# Side-chain edits in a minibinder directed at a DUF4255 domain-containing protein

The target was a DUF4255 domain-containing protein, or possibly one domain of it. Its site was a largely helical surface of charged and aliphatic side chains, flanked by a loop and a strand. All structures and binding effects were estimated by modelling, and none was tested experimentally.

Target sequence: MNRIALLEALRDYTKETVADLIMPTRQQKGDPEGGQRAADVHLMRLPDSSSATKKAPYIIHQLITGQDIQEPRQHVSSSVSIRSICCVYHPDEEEGALLLLNLMERLRIRLLKDVVIAGQFELDLEAGLETLIYPDDTAPYYAGELLSTWKLPAVEREVRQWL

Starting binder sequence: SKNEEAIKLLKNLIKEIEDGIENGDDSIKEKVLDKMAEIVKKYFEDEYSKKLYLAFIEKFRRKGMSLNHLKMLALSILDIAKYAS

Structure prediction before any mutation:
Amino acid sequence: MNRIALLEALRDYTKETVADLIMPTRQQKGDPEGGQRAADVHLMRLPDSSSATKKAPYIIHQLITGQDIQEPRQHVSSSVSIRSICCVYHPDEEEGALLLLNLMERLRIRLLKDVVIAGQFELDLEAGLETLIYPDDTAPYYAGELLSTWKLPAVEREVRQWL
Amino acid sequence: SKNEEAIKLLKNLIKEIEDGIENGDDSIKEKVLDKMAEIVKKYFEDEYSKKLYLAFIEKFRRKGMSLNHLKMLALSILDIAKYAS
């Protein structure tokens, strides 16, 4: 059972999902990036650097809660909840709102289709997959989040080691 | 398939919008918005995506958005139709 392995699998899965959605970056004096790229995907927080707004477009997966439950005569059942913050930049307000929707819908649709990632981490749809768009008075940056809950593979231990 | 049909209709609609932009013909806006809504209603199976894109179509209608904005909306709908296939 490895919560870090889930986060790493989700990062890789997310990066593949959005790799060909090329989005504007805010051009800065001396910026070598040329003004557009696919979203970066980070775990837990943005890299230690200057303003977080300079890092758009990005997606951050954050582990919010974890739960381990043992029912009588069962193995430990583990789940985690992940918040996936999506942020984009766009100089046009209406196109920025559409761009955020497009980014978030790609991830949501693929998660709902696949349900299982890396062959072992299962999206818990009974817990729900929630979408929240943040208030849009933050132009030229647009952000929202997905909230997902994941079932981790059960650790199967031998009930007995003996003679 | 159903997604392939939606993609074809959206590509044709985008060409119609581009022709309208080139000719300065804003009279097609209502027809374009109606066609986008029909495609989303008929071909999008995911209720969340359907509701969101229909809401954007109605927002753009109410705000009287330009043909360039309608093109961007149609391109976004096309991307989701391609991606969902």
């Amino acid at each position: 059972m490895n919560r870090i392995a889930l986060l790493e699998a989700l990062r890789d899965y997310t990066k593949e999902t959005v790799a060909d959605l090329i989005m504007p970056t805010r051009q800065q004096k001396g910026d070598p990036e040329g003004g557009q790229r696919a979203a970066d995907v980070h775990l837990m927080r943005l890299p230690d650097s200057s303003s977080a707004t300079k890092k758009a477009p990005y997606i951050i997966h954050q582990l919010i809660t974890g739960q381990d439950i043992q029912e009588p005569r069962q193995h430990v059942s583990s789940s985690v909840s992940i918040r996936s913050i999506c942020c984009v930049y766009h100089p046009d307000e209406e196109e920025g709102a559409l761009l955020l929707l497009n980014l978030m819908e790609r991830l949501r649709i693929r998660l709902l289709k696949d349900v299982v990632i890396a062959g072992q981490f299962e999206l818990d749809l009974e817990a729900g997959l929630e979408t929240l768009i943040y208030p849009d008075d933050t132009a030229p940056y647009y952000a929202g989040e997905l909230l997902s809950t994941w079932k981790l593979p059960a650790v199967e231990r031998e009930v007995r080691q003996w003679l | 398939s159903k997604n392939e049909e939606a993609i074809k209709l959206l590509k044709n609609l985008i060409k119609e919008i581009e022709d309208g932009i080139e000719n300065g013909d804003d009279s097609i806006k209502e027809k374009v918005l109606d066609k986008m809504a029909e495609i989303v209603k008929k071909y999008f199976e995911d209720e969340y995506s359907k509701k969101l894109y229909l809401a954007f179509i109605e927002k753009f209608r109410r705000k009287g958005m330009s043909l360039n904005h309608l093109k961007m909306l149609a391109l976004s709908i096309l991307d989701i139709a391609k991606y969902a296939s």

The 85-residue binder faced the site mainly through helices 3 and 4, covering target Leu98 and Leu101 and pairing with target Glu94, Arg106 and Arg108. Every edit was made in the binder, on the current lead, which was initially the starting design.

## 1. Candidate M72V

Binder Met72, in helix 4, only grazed target Glu95 and Leu98. The M72V substitution was predicted to enhance affinity greatly, and this candidate became the current lead. Val72 packed against Glu95, although binder Ser76 lost its hydrogen bond to target Asn102. A compact, less flexible side chain probably fitted this position more readily.

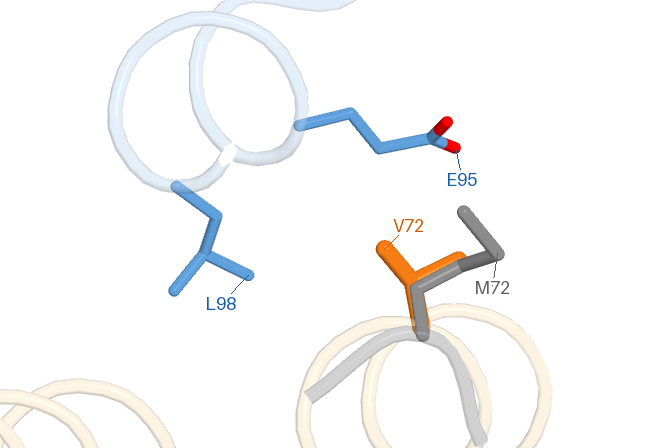
M72V beside target Glu95 and Leu98, with the old side chain gray, the new one orange and target residues blue. The close-ups each come from a single predicted structure, whose polar contacts are dashed; the description keeps to bonds found in a majority of the models.

## 2. Candidate M65L

Binder Met65, in the loop between helices 3 and 4, packed against target Glu94. With M65L, modelled binding held steady, and the current lead was retained. Leucine kept that contact, while binder Tyr53 lost its packing on target Leu101. Either nonpolar side chain apparently sufficed here.

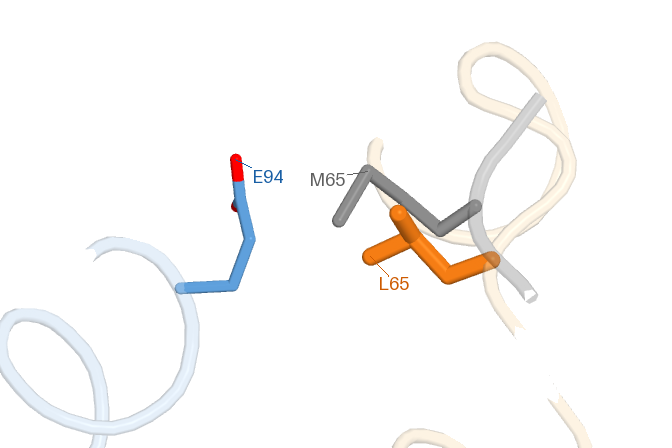
M65L beside target Glu94.

## 3. Candidate F56V

Binder Phe56, in helix 3, rested on target Ala97, Leu98 and Leu101. In the model, F56V appeared to help binding, and it was carried forward. Valine merely brushed the leucines, and packing was lost between binder Tyr53 and target Leu101 and between binder Phe60 and target Glu94. These sparser contacts did not explain the gain.

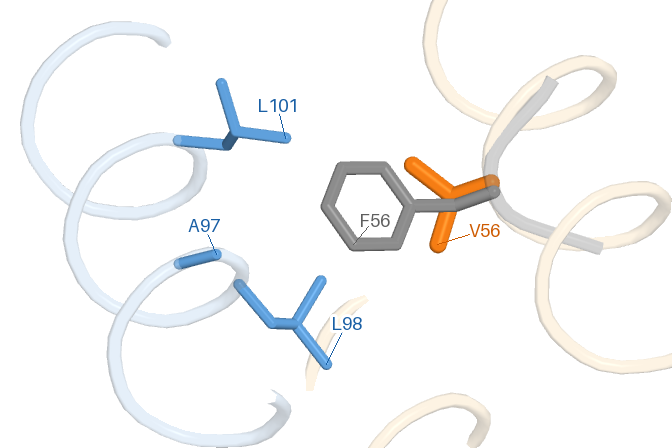
F56V with target Ala97, Leu98 and Leu101.

## 4. Candidate D46Y, Y48Q, L52V, L73G

Binder Asp46, in a loop, formed a salt bridge with target Arg108 while lying near the like-charged Glu105. In helix 3, Tyr48 packed on target Glu105, Arg108 and Thr131, and Leu52 on Leu101 and Glu105; in helix 4, Leu73 covered target Leu98. The variant showed a large loss of predicted affinity and was discarded. It could not be placed reliably on the target. Losing the salt bridge and trimming nonpolar side chains may both have contributed, but no edit was isolated.

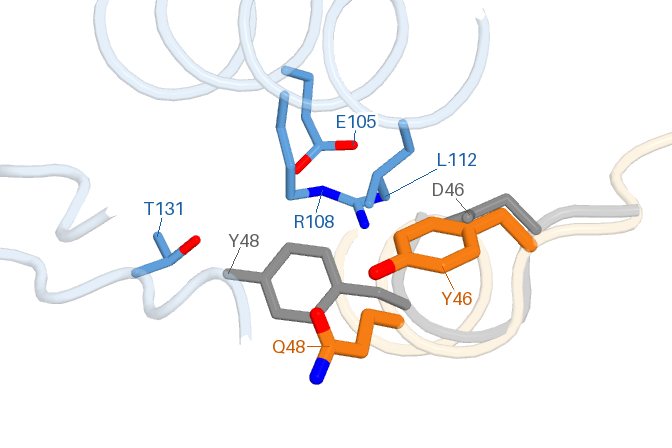
Y48Q and D46Y laid onto the earlier design's pose, with target Glu105, Arg108, Leu112 and Thr131.

## 5. Candidate Y83Q

Binder Tyr83, near the end of helix 4, lay against target Thr17, Arg106 and Arg110. Y83Q was judged to weaken computed binding sharply and was not kept. No dependable binding arrangement emerged, suggesting that this lead relied on the ring's broad packing against the arginines.

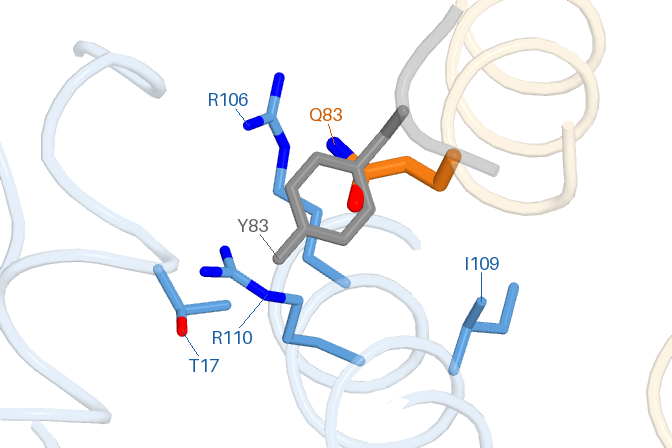
Y83Q with target Thr17, Arg106, Ile109 and Arg110.

## 6. Candidate D46E, S49A, L73V, A84W

Binder Asp46 paired with target Arg108, and Ser49, in helix 3, hydrogen-bonded to target Glu105 and Arg108. Binder Leu73 covered target Leu98, and Ala84, in helix 4, made a backbone hydrogen bond with target Lys113. Together, the substitutions greatly reduced predicted affinity and were dropped. The binder's position was uncertain. Removing the serine hydroxyl was one plausible cost, inseparable from the other edits.

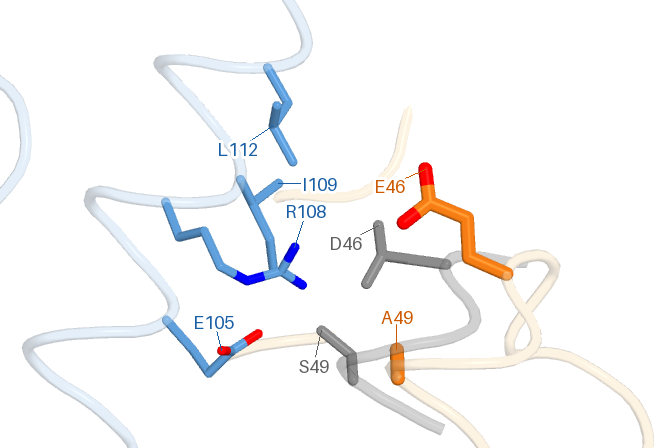
D46E and S49A laid onto the earlier design's pose, with target Glu105, Arg108, Ile109 and Leu112.

## 7. Candidate D79Q

Binder Asp79, in helix 4, hydrogen-bonded to target Asn102 and formed a salt bridge with Arg106. With D79Q, modelled binding deteriorated severely, and the current lead stood. No credible complex was obtained. Glutamine is both neutral and longer, so either charge or reach may have mattered.

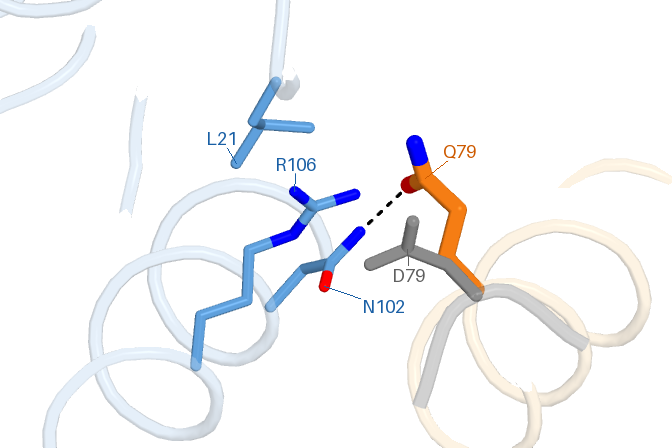
D79Q with target Leu21, Asn102 and Arg106.

## 8. Candidate Y48D

Binder Tyr48 spanned target Glu105, Arg108 and Thr131. Y48D appeared to hurt predicted binding badly and was set aside. Aspartate made only marginal contact with Arg108. It was probably too short to span this patch, and its charge may have been unfavorable near target Glu105.

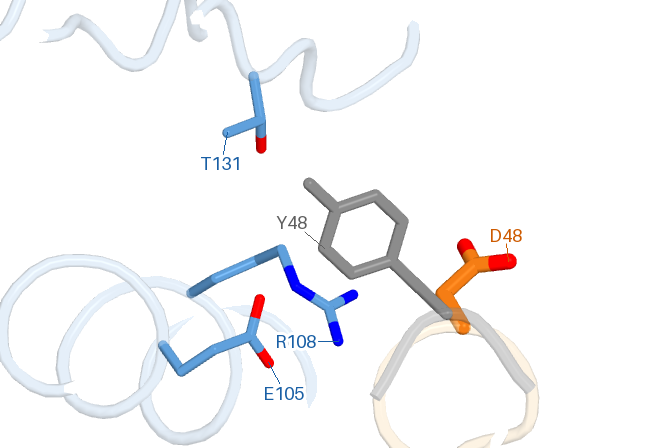
Y48D with target Glu105, Arg108 and Thr131.

## 9. Candidate D46N, Y48H, S49A, Y53M

Binder Asp46, Tyr48 and Ser49 surrounded target Glu105 and Arg108, while Tyr53, in helix 3, lightly touched target Leu98, Leu101, Asn102 and Glu105. The variant suffered a large loss of predicted affinity and was not adopted. Its placement was unresolved. Removing both a charge and a hydroxyl may have undone the polar network around Arg108, although individual effects were unknown.

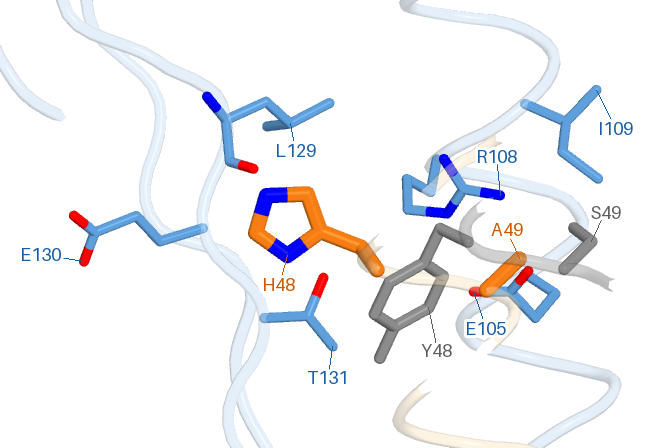
Y48H and S49A with target Glu105, Arg108, Ile109, Leu129, Glu130 and Thr131.

## 10. Candidate M65Q

Binder Met65 rested against target Glu94. Computed binding with M65Q was much weaker than that of the current lead, which was retained. Glutamine still packed on Glu94. Binder Phe60, His69 and Ile80 gained packing on target Leu98, Glu94 and Asn102, respectively, while binder Ser76 lost its packing on Leu98. These shifts offered no clear explanation, but the tolerance of leucine suggested a preference for nonpolar character.

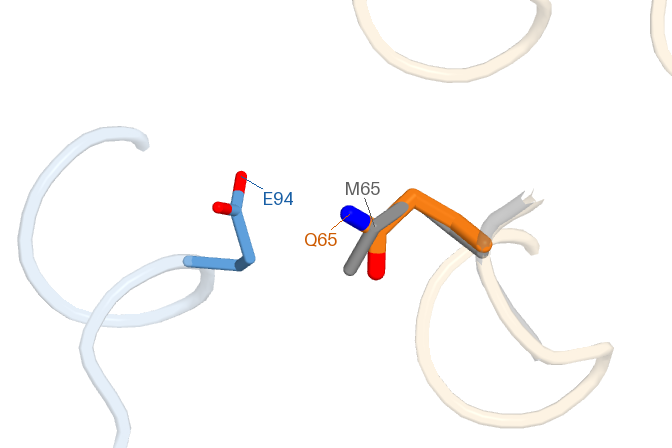
M65Q beside target Glu94.

## 11. Candidate L73A

Binder Leu73 packed on target Leu98. The L73A substitution reduced predicted affinity and was not carried forward. Alanine scarcely reached Leu98. New packing of binder Val56 on that leucine, and of binder Ile80 on target Asn102, apparently did not replace the lost hydrophobic contact.

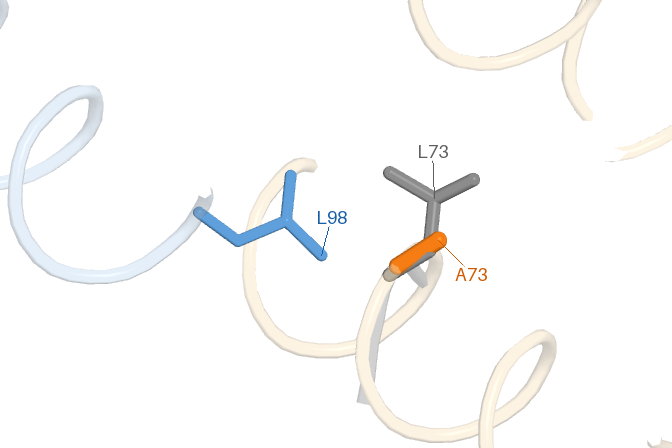
L73A beside target Leu98.

## 12. Candidate I80P

Binder Ile80, in helix 4, lay loosely against target Asn102, Glu105, Arg106 and Ile109. With I80P, modelled binding deteriorated greatly, leaving the current lead unchanged. The model found no trustworthy placement. Proline lacks a backbone amide hydrogen and probably distorted the helix carrying binder Asp79 and Tyr83.

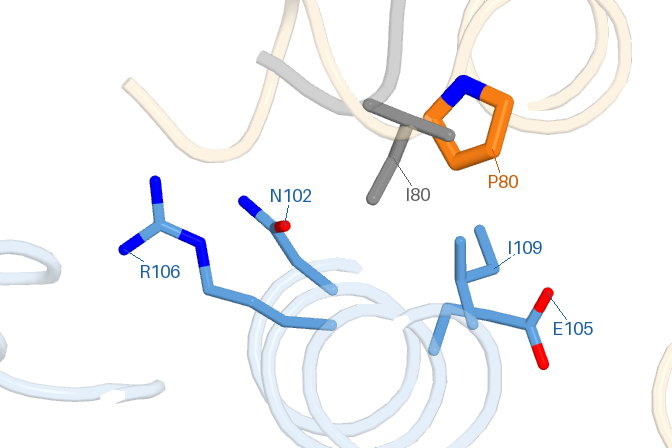
I80P with target Asn102, Glu105, Arg106 and Ile109.

## 13. Candidate V56T

Binder Val56 brushed target Leu98 and Leu101. V56T seemed to hurt binding in the model and was discarded. Threonine, similar in shape, kept the same light contacts, so the likely cost was a hydroxyl facing nonpolar leucines.

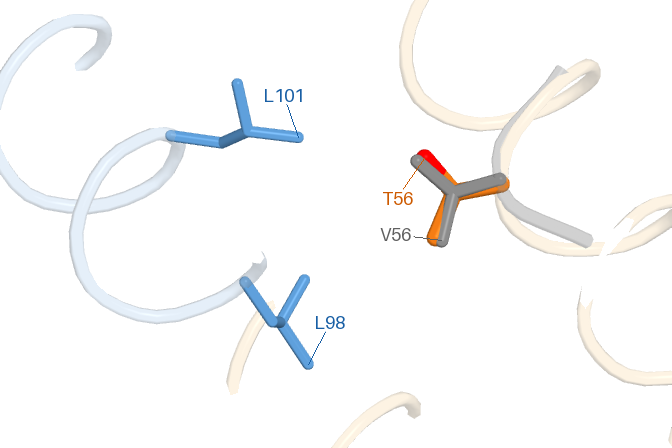
V56T with target Leu98 and Leu101.

## 14. Candidate A37E, Y48Q, F60W, Y83Q

Binder Ala37, in helix 2, had no persistent target contact, and Phe60, in helix 3, grazed target Glu94. Tyr48 packed on target Glu105, Arg108 and Thr131, and Tyr83 on Thr17, Arg106 and Arg110. The variant gained predicted affinity and became the current lead.

Glu37 likewise made no lasting contact. Gln48 hydrogen-bonded to Glu105 and Thr131 and packed on Arg108. Trp60 packed on target Glu94 and Leu98 and hydrogen-bonded to Glu94, presumably through the ring nitrogen that phenylalanine lacks. Gln83 packed on Arg106 and hydrogen-bonded to Arg110. Binder Tyr53, Lys63 and His69 gained packing on target Leu101, Glu94 and Glu95, respectively, while binder Ala84 lost its backbone bond to target Lys113.

The new hydrogen bonds plausibly helped, but no single edit could be credited. Y83Q had fared very poorly alone, so its effect apparently depended on the accompanying edits.

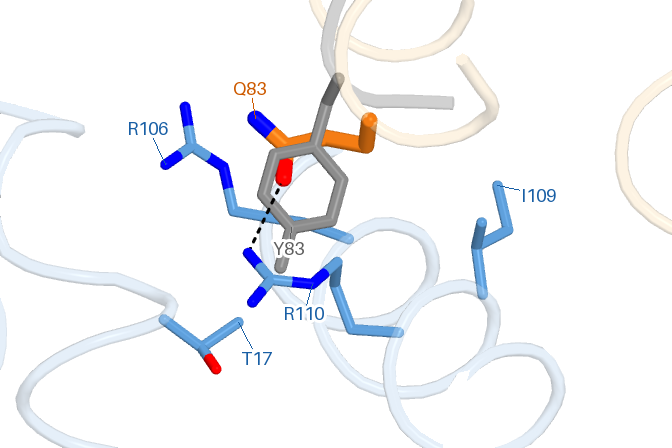
Y83Q with target Thr17, Arg106, Ile109 and Arg110.

## 15. Candidate S49I, K59E, D79E, I80L

Binder Ser49 hydrogen-bonded to target Glu105 and Arg108, and Lys59, in helix 3, formed a salt bridge with target Glu94. Asp79 engaged target Asn102 and Arg106, while Ile80 packed on Glu105 and Ile109. The combination was predicted to weaken binding greatly and was not kept. No reliable complex resulted. Charge reversal beside Glu94 and loss of the serine hydroxyl were plausible causes, though neither was isolated.

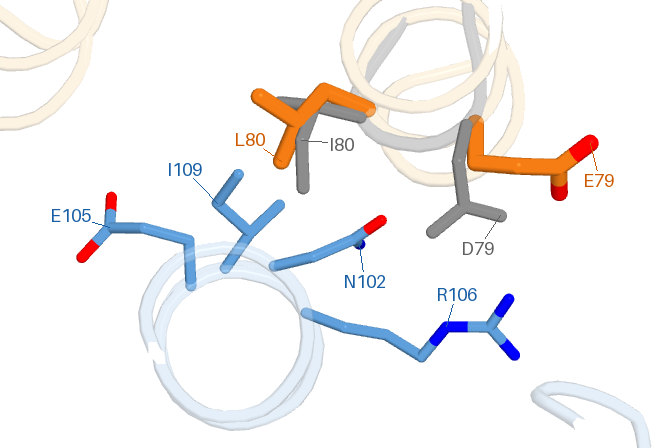
D79E and I80L laid onto the earlier design's pose, with target Asn102, Glu105, Arg106 and Ile109.

## Final design and interface preferences

The best design was candidate 14, which carried A37E, Y48Q, F56V, F60W, M72V and Y83Q. It had a confidently modelled interface and was predicted to bind far better than the starting design.

Final binder sequence: SKNEEAIKLLKNLIKEIEDGIENGDDSIKEKVLDKMEEIVKKYFEDEQSKKLYLAVIEKWRRKGMSLNHLKVLALSILDIAKQAS

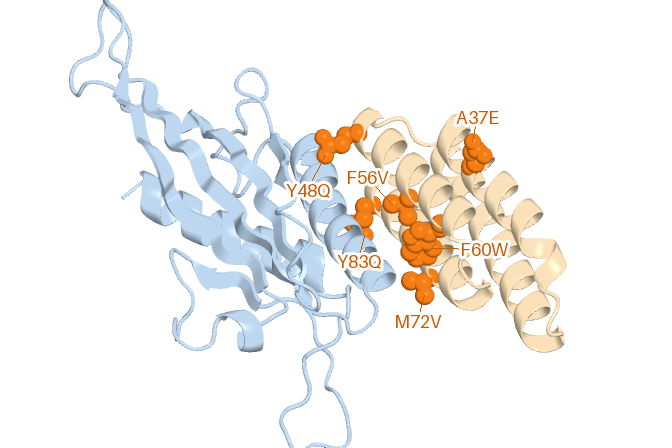
The final complex, with the target pale blue, the binder pale orange and side chains differing from the start as orange spheres.

Around target Glu95, Leu98 and Leu101, the predictions favored nonpolar side chains of suitable size: valine at binder positions 56 and 72, and leucine at 73. Position 65, beside target Glu94, accepted methionine or leucine.

Polar partners surrounded this center. Binder Asp79 paired with target Asn102 and Arg106, and binder Lys59, Trp60 and Lys63 met target Glu94. Binder Asp46, Gln48 and Ser49 engaged the patch around target Glu105 and Arg108. Edits at 46, 49 and 59 were tried only in groups, so their individual importance remained uncertain, and Gln48, Trp60 and Gln83 were supported only as a set with Glu37.

The predictions disfavored aspartate at binder position 48, threonine at 56, glutamine at 65 or 79, alanine at 73, proline at 80, and glutamine at 83 without its accompanying edits.